Tuning a helical minibinder against an archaeal DUF2795 domain

The surface this binder covers on its target, an archaeal DUF2795 domain-containing protein, is made of short helices, a glycine-containing turn and the strand that follows. Prolines, an alanine and aromatic rings form a nonpolar patch, with acidic side chains around it. The binder, 83 residues long, meets it with its first and third helices.

Target sequence: MTDDEAAPEAVYGVTFGPLKPALREHAYPVTKEELIEQYGGFELDHADGTDRLEAVLRRTDVATFREPQQVRDAILAVVGVDGTGNPVDPETVGRETGDWSRRSP

Starting binder: SYRRALFMAFRAISEYLRHGDSDMAEIAALIAQEIVREARRGGGSLSRQERRIFRIYLEWLARRARKYPKIRRIIEEMIRALR

All structures and binding outcomes here come from computation, and none is measured.

At the start, the binder's third helix lays I53, I56, Y57 and W60 across the nonpolar patch, which includes the target's P18, P21, A22, Y39 and F42. Binder Q49 and R52 reach the target's Q38 and E25. From the first helix, R3 hydrogen-bonds to the target's backbone, F7 rests on its G41 and F42, and R11 pairs with its E43 and D45. Each step makes one swap in the binder and compares it with the current lead, the best design up to that point.

The binder with F7->Y in the first helix is predicted to underperform the starting design. F7 lies against the target's G41 and F42, whereas the tyrosine version has no reliably modelled position on the target. The only addition is a hydroxyl, which may be awkward to accommodate in this version of the interface. F7 stays.

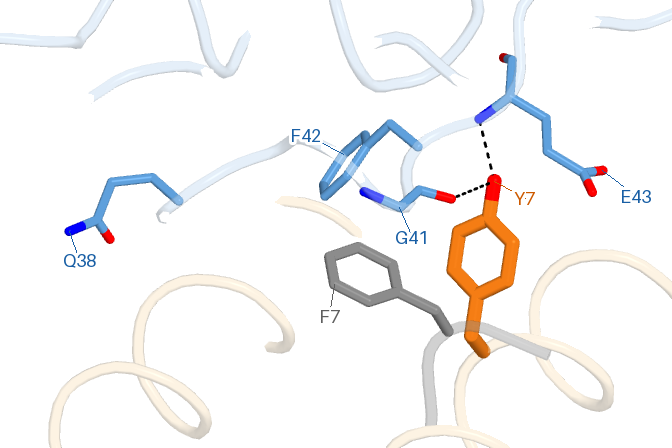
F7->Y near the target's G41 and F42, with the old side chain gray, the new one orange and target residues blue. In every panel, a dashed line is a polar contact in that particular model; a bond that most other predictions lack is treated as absent in the text.

Judged against the current lead, the E59->R variant's predicted hold on the target is firmer. E59, in the third helix, has no consistent partner, but arginine forms a salt bridge with the target's E25. Trading a negative charge for a positive one plausibly suits such an acidic surface. R59 is carried forward.

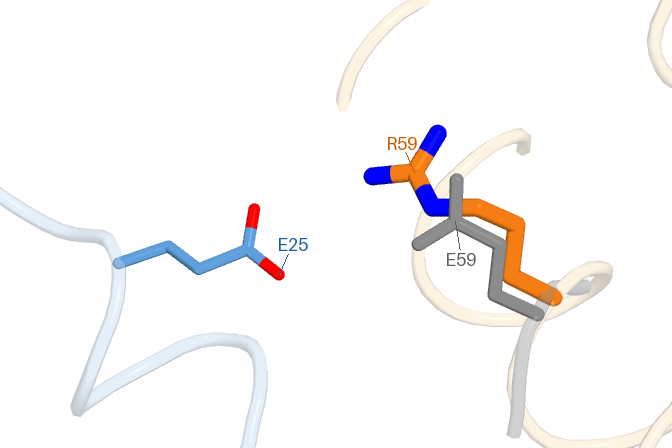
E59->R and the target's E25.

In terms of binding, R11->H presumably makes the design inferior to the current lead. Arginine's salt bridges from the first helix to the target's E43 and D45 give way to histidine packing on E43 and hydrogen-bonding to D45. Meanwhile, binder R52 takes over from R59 as the partner of the target's E25. In this setting, the shorter, mostly neutral ring apparently fails to repay the lost charge pairing, so R11 is retained.

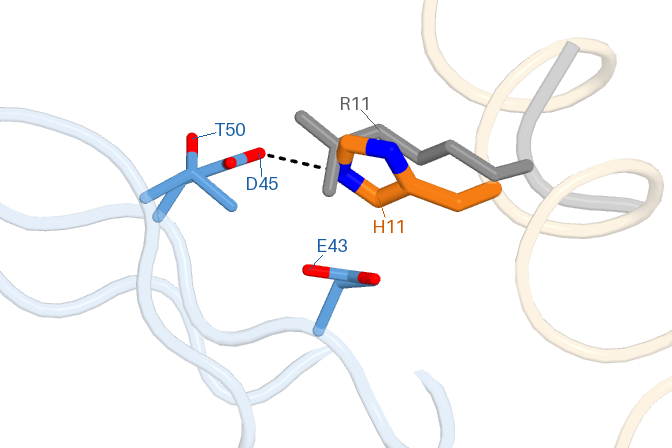
R11->H among the target's E43, D45 and T50.

With R64->D, the binder is expected to fall far short of the current lead. R64, in the third helix, only grazes the target's E9, yet the aspartate variant yields no trustworthy complex. The likely problem is a negative charge placed near the target's acidic N-terminal stretch. Charge can matter even where direct contact is slight.

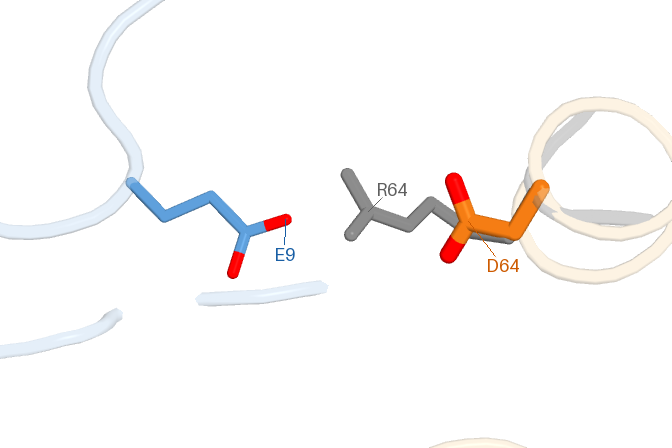
R64->D laid onto the earlier design's pose, beside the target's E9.

Next door, R63->W gives a modelled grip far looser than the current lead's. R63 has no lasting contact with the target, and with tryptophan the binder's placement becomes uncertain. The contacts don't explain this, though a large hydrophobic ring may be a poor fit at this edge of the interface. R63 remains.

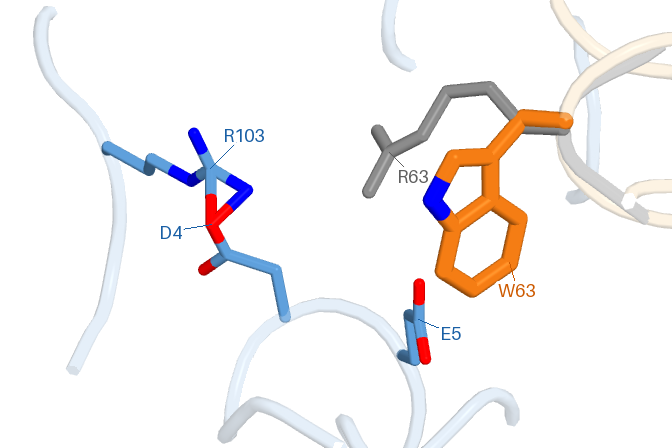
R63->W laid onto the earlier design's pose, with the target's D4, E5 and R103.

I53->E presumably leaves the binder far inferior to the current lead. I53 sits in the third helix against the target's Y39 and F42, and no convincing bound arrangement emerges with glutamate there. Covering those rings with a carboxylate would strip water from a charge while giving up nonpolar contact, a reasonable explanation for rejecting this swap.

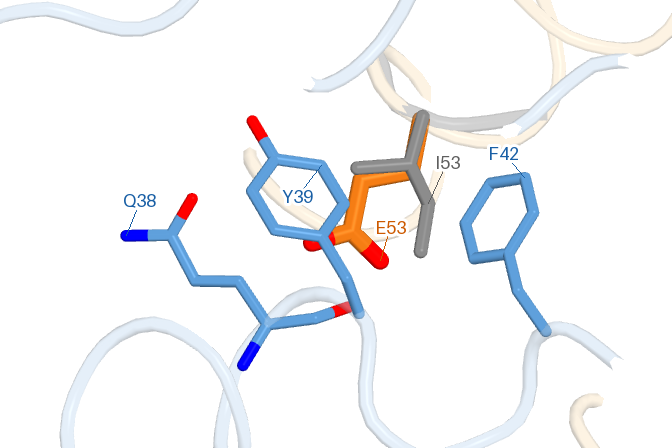
I53->E laid onto the earlier design's pose, facing the target's Q38, Y39 and F42.

The binder carrying R3->H underperforms the current lead in the prediction. In the lead, R3 brushes the target's E37, Q38, G40 and G41 from the start of the first helix, while histidine makes no regular contact. Binder R52 also loses a hydrogen bond to the target's Y39, and R59 its salt bridge to E25. Arginine's reach and charge probably help here, and it stays.

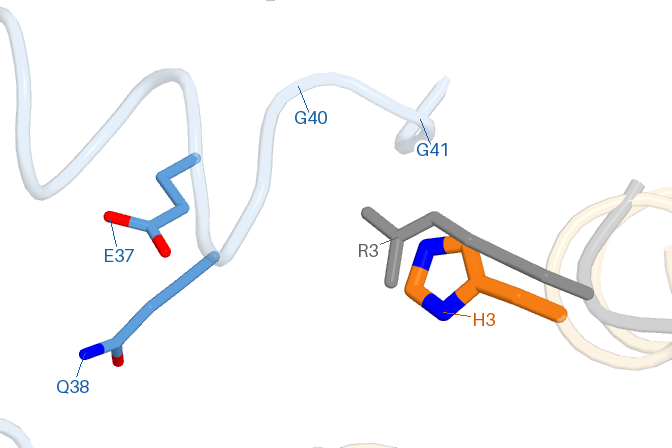
R3->H near the target's E37, Q38, G40 and G41.

Compared with the current lead, the R52->W variant's computed hold is far looser. R52, in the third helix, hydrogen-bonds to the target's Y39, and the tryptophan variant cannot be placed with any certainty. A rigid, uncharged ring seems ill suited to a spot beside the target's E25 that otherwise holds a flexible, positive chain. The swap is dropped.

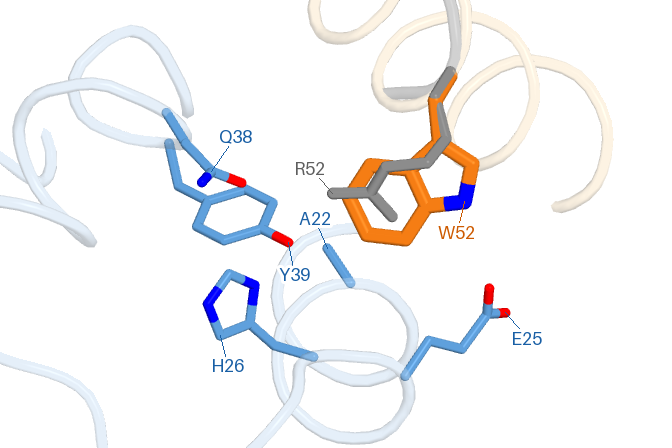
R52->W laid onto the earlier design's pose, among the target's A22, E25, H26 and Y39.

For binding, Q49->H presumably makes the design inferior to the current lead. At this position early in the third helix, both residues pack against the target's Q38 and hydrogen-bond to it. What disappears is the bond from binder R52 to the target's Y39. The ring may disturb its neighbor, but the local contacts alone don't account for the result. Q49 is kept.

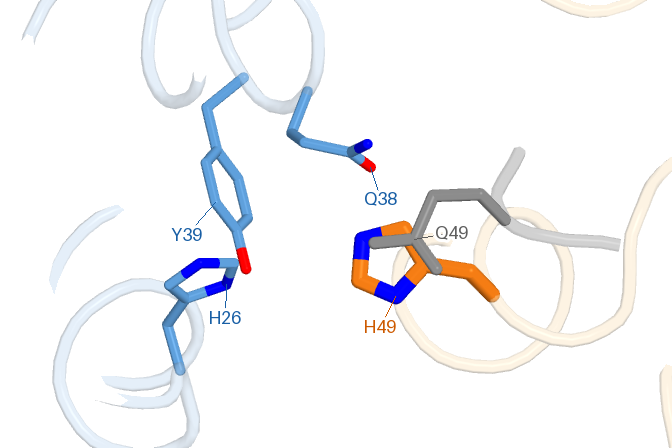
Q49->H with the target's H26, Q38 and Y39.

The binder with I53->F is predicted to outbind the current lead by a wide margin. Phenylalanine keeps isoleucine's contacts with the target's Y39 and F42 and extends to A22, so the larger, flat side chain probably fills this nonpolar space more completely. At the target's E25, binder R52 gains a salt bridge, R59 loses its own, and I56 no longer makes contact. This design, with F53 and R59, becomes the lead.

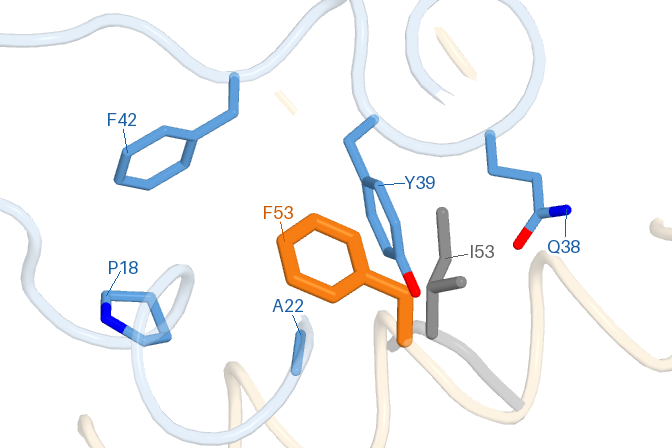
I53->F amid the target's P18, A22, Y39 and F42.

Set beside this new lead, the Y57->V variant's predicted hold is far looser. Y57, one helical turn beyond F53, spans the target's P18 and F42, and the valine version has no dependable docking position. Aromatic rings stack well on proline. Valine is probably too short to cover the same surface, and it is also less favorable in a helix. Y57 stays.

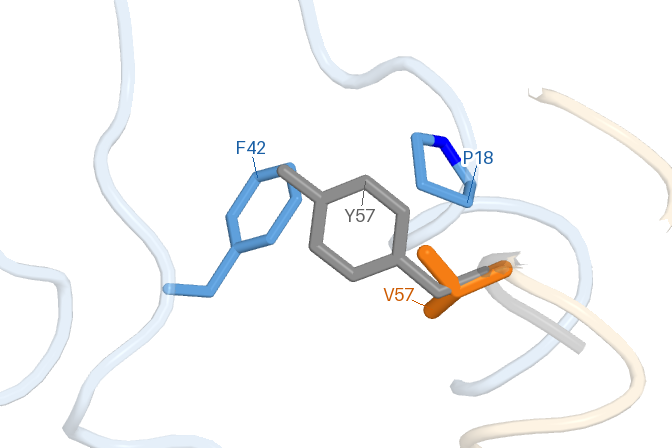
Y57->V with the target's P18 and F42.

R63->Q presumably leaves binding on par with the current lead. Neither side chain engages the target consistently. Read alongside the tryptophan result, obtained on an earlier lead, this suggests that position 63 can spare its charge but prefers something flexible and polar. With no gain, the lead keeps R63.

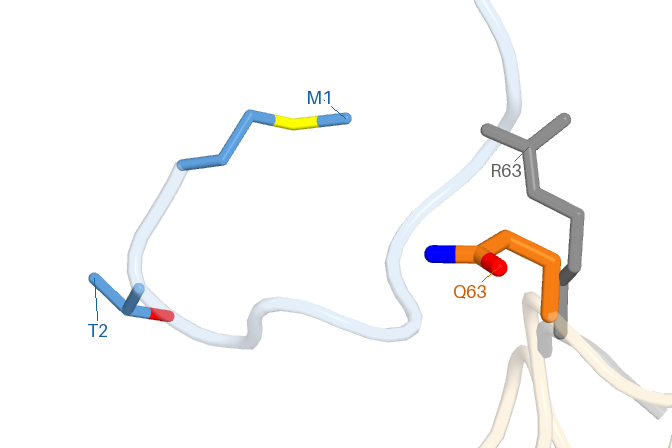
R63->Q near the target's M1 and T2.

The binder with R52->K is expected to match the current lead. Arginine's salt bridge to the target's E25 fades to a glancing contact with lysine. That particular bridge therefore looks dispensable, and a slender, positive side chain may be enough, which also fits tryptophan's poor showing. R52 remains.

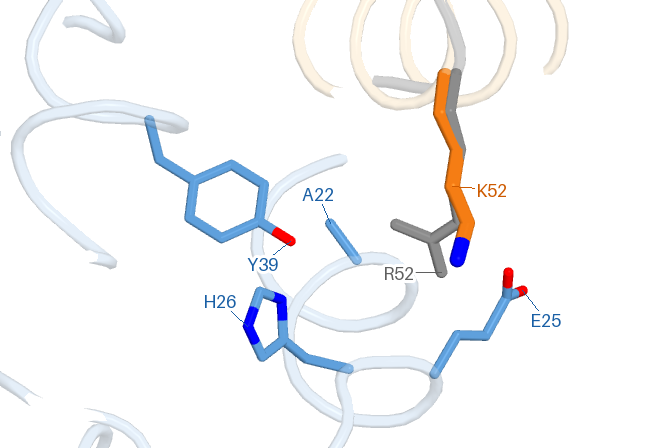
R52->K among the target's A22, E25, H26 and Y39.

Relative to the current lead, F53->L produces a far looser hold in the model. The ring's contacts with the target's A22, Y39 and F42 have no credible counterpart, since the leucine variant's placement is unreliable. Hydrophobicity alone is apparently insufficient. Isoleucine supported a bound complex here and phenylalanine improved on it, so shape probably matters as well as size. F53 is retained.

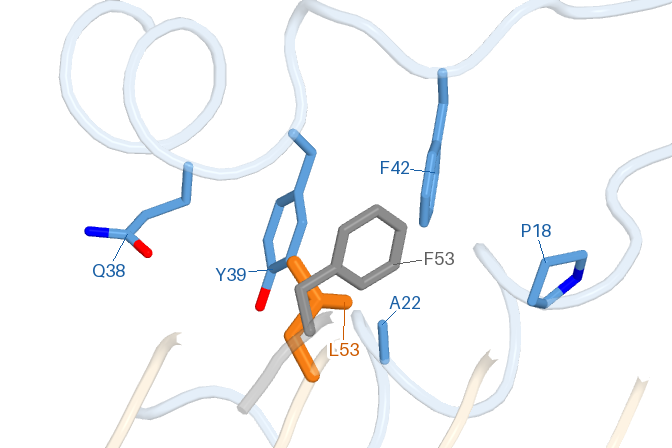
F53->L facing the target's P18, A22, Y39 and F42.

As far as binding goes, R11->V presumably makes the design far inferior to the current lead. Here R11 packs on the target's E43, forms salt bridges with E43 and D45, and hydrogen-bonds to T50. Valine leaves the complex poorly defined. Its short side chain cannot donate a hydrogen bond, which likely leaves the acidic strand without a suitable partner.

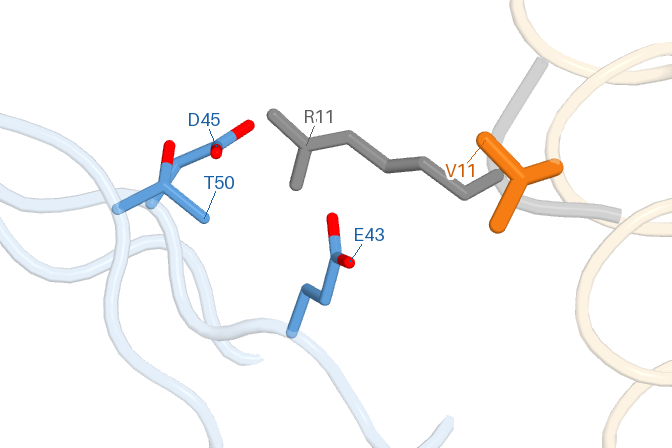
R11->V with the target's E43, D45 and T50.

Tried on the F53 background, R11->H is predicted to outbind the current lead. Histidine gives up the salt bridges and the bond to the target's T50, but packs on both E43 and D45 and hydrogen-bonds to D45. Binder R18 also gains contact with the target's P8. This same swap lost ground earlier, and the two backgrounds differ only at position 53. Perhaps F53 seats the binder so that a compact ring fits the strand better. H11 is carried forward.

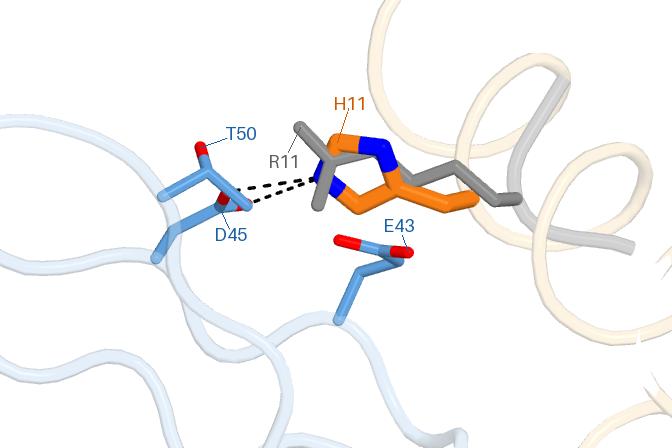
R11->H beside the target's E43, D45 and T50.

Judged against the current lead, the E34->Q variant's computed hold is neither firmer nor looser. Position 34 is in the binder's second helix, and neither residue has a regular partner on the target. Removing a negative charge this far from the interface seems to matter little, so E34 stays.

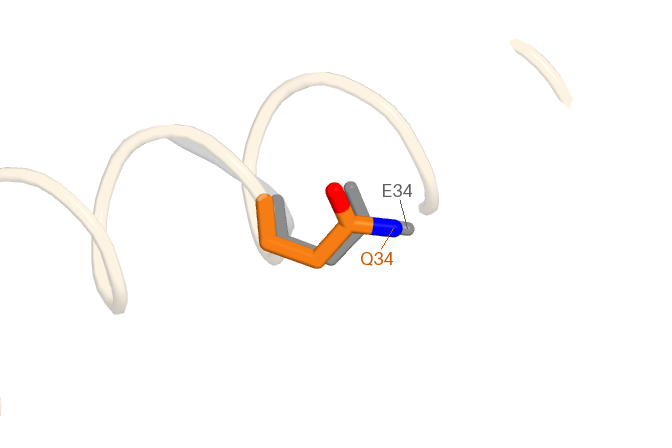
E34->Q, with no target residue close enough to be drawn.

On the design carrying H11, F53 and R59, F7->Y presumably puts binding on par with the current lead. Tyrosine rests on the target's G41 and F42 just as phenylalanine does, and binder F53 picks up contact with the target's P18. The hydroxyl that was costly at the start now seems tolerated, though there is no telling which of the intervening swaps allows it. F7 is kept.

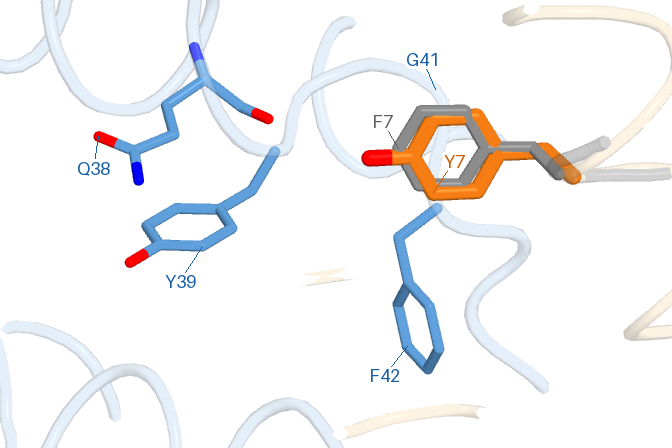
F7->Y near the target's Q38, Y39, G41 and F42.

The best design overall combines E59->R, I53->F and R11->H. It is predicted to bind far better than the starting design, and its interface is modelled with confidence.

Final binder: SYRRALFMAFHAISEYLRHGDSDMAEIAALIAQEIVREARRGGGSLSRQERRFFRIYLRWLARRARKYPKIRRIIEEMIRALR

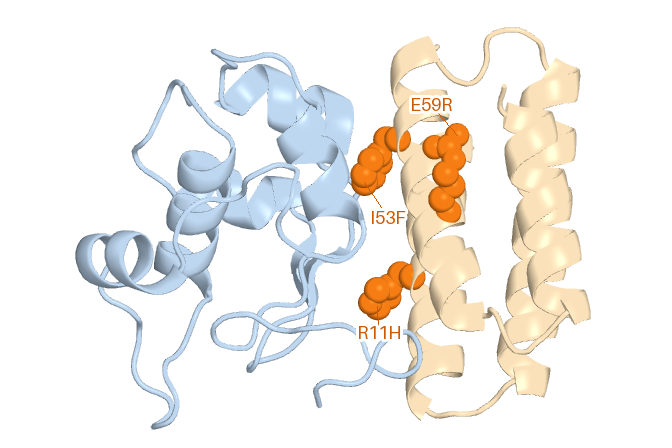
The whole final complex, with the target pale blue, the binder pale orange and the side chains that differ from the start as orange spheres.

What the predictions favor for this target is aromatic cover over its nonpolar patch. Binder F53 lies on the target's A22, Y39 and F42, and Y57 on P18 and F42. Glutamate or leucine at 53 and valine at 57 are the things to avoid. Binder I56 and W60, never varied, extend the cover over the target's P21, P18 and P8, while position 7 presents a ring to G41 and F42, with phenylalanine the safer choice across backgrounds.

Around that core, the predictions favor polar and often positive side chains. Position 11 appears to need a hydrogen-bond donor for the target's E43 and D45, with histidine preferred once F53 is present and arginine before that. Arginine or lysine suits 52, near the target's E25, and arginine beats glutamate at 59 even though its salt bridge does not persist. R3 and Q49 both do better than histidine, and R64 ends up against the target's E5 and P8. Avoid aspartate at 64, valine at 11 and tryptophan at 52 or 63, and recheck borderline swaps whenever the core changes.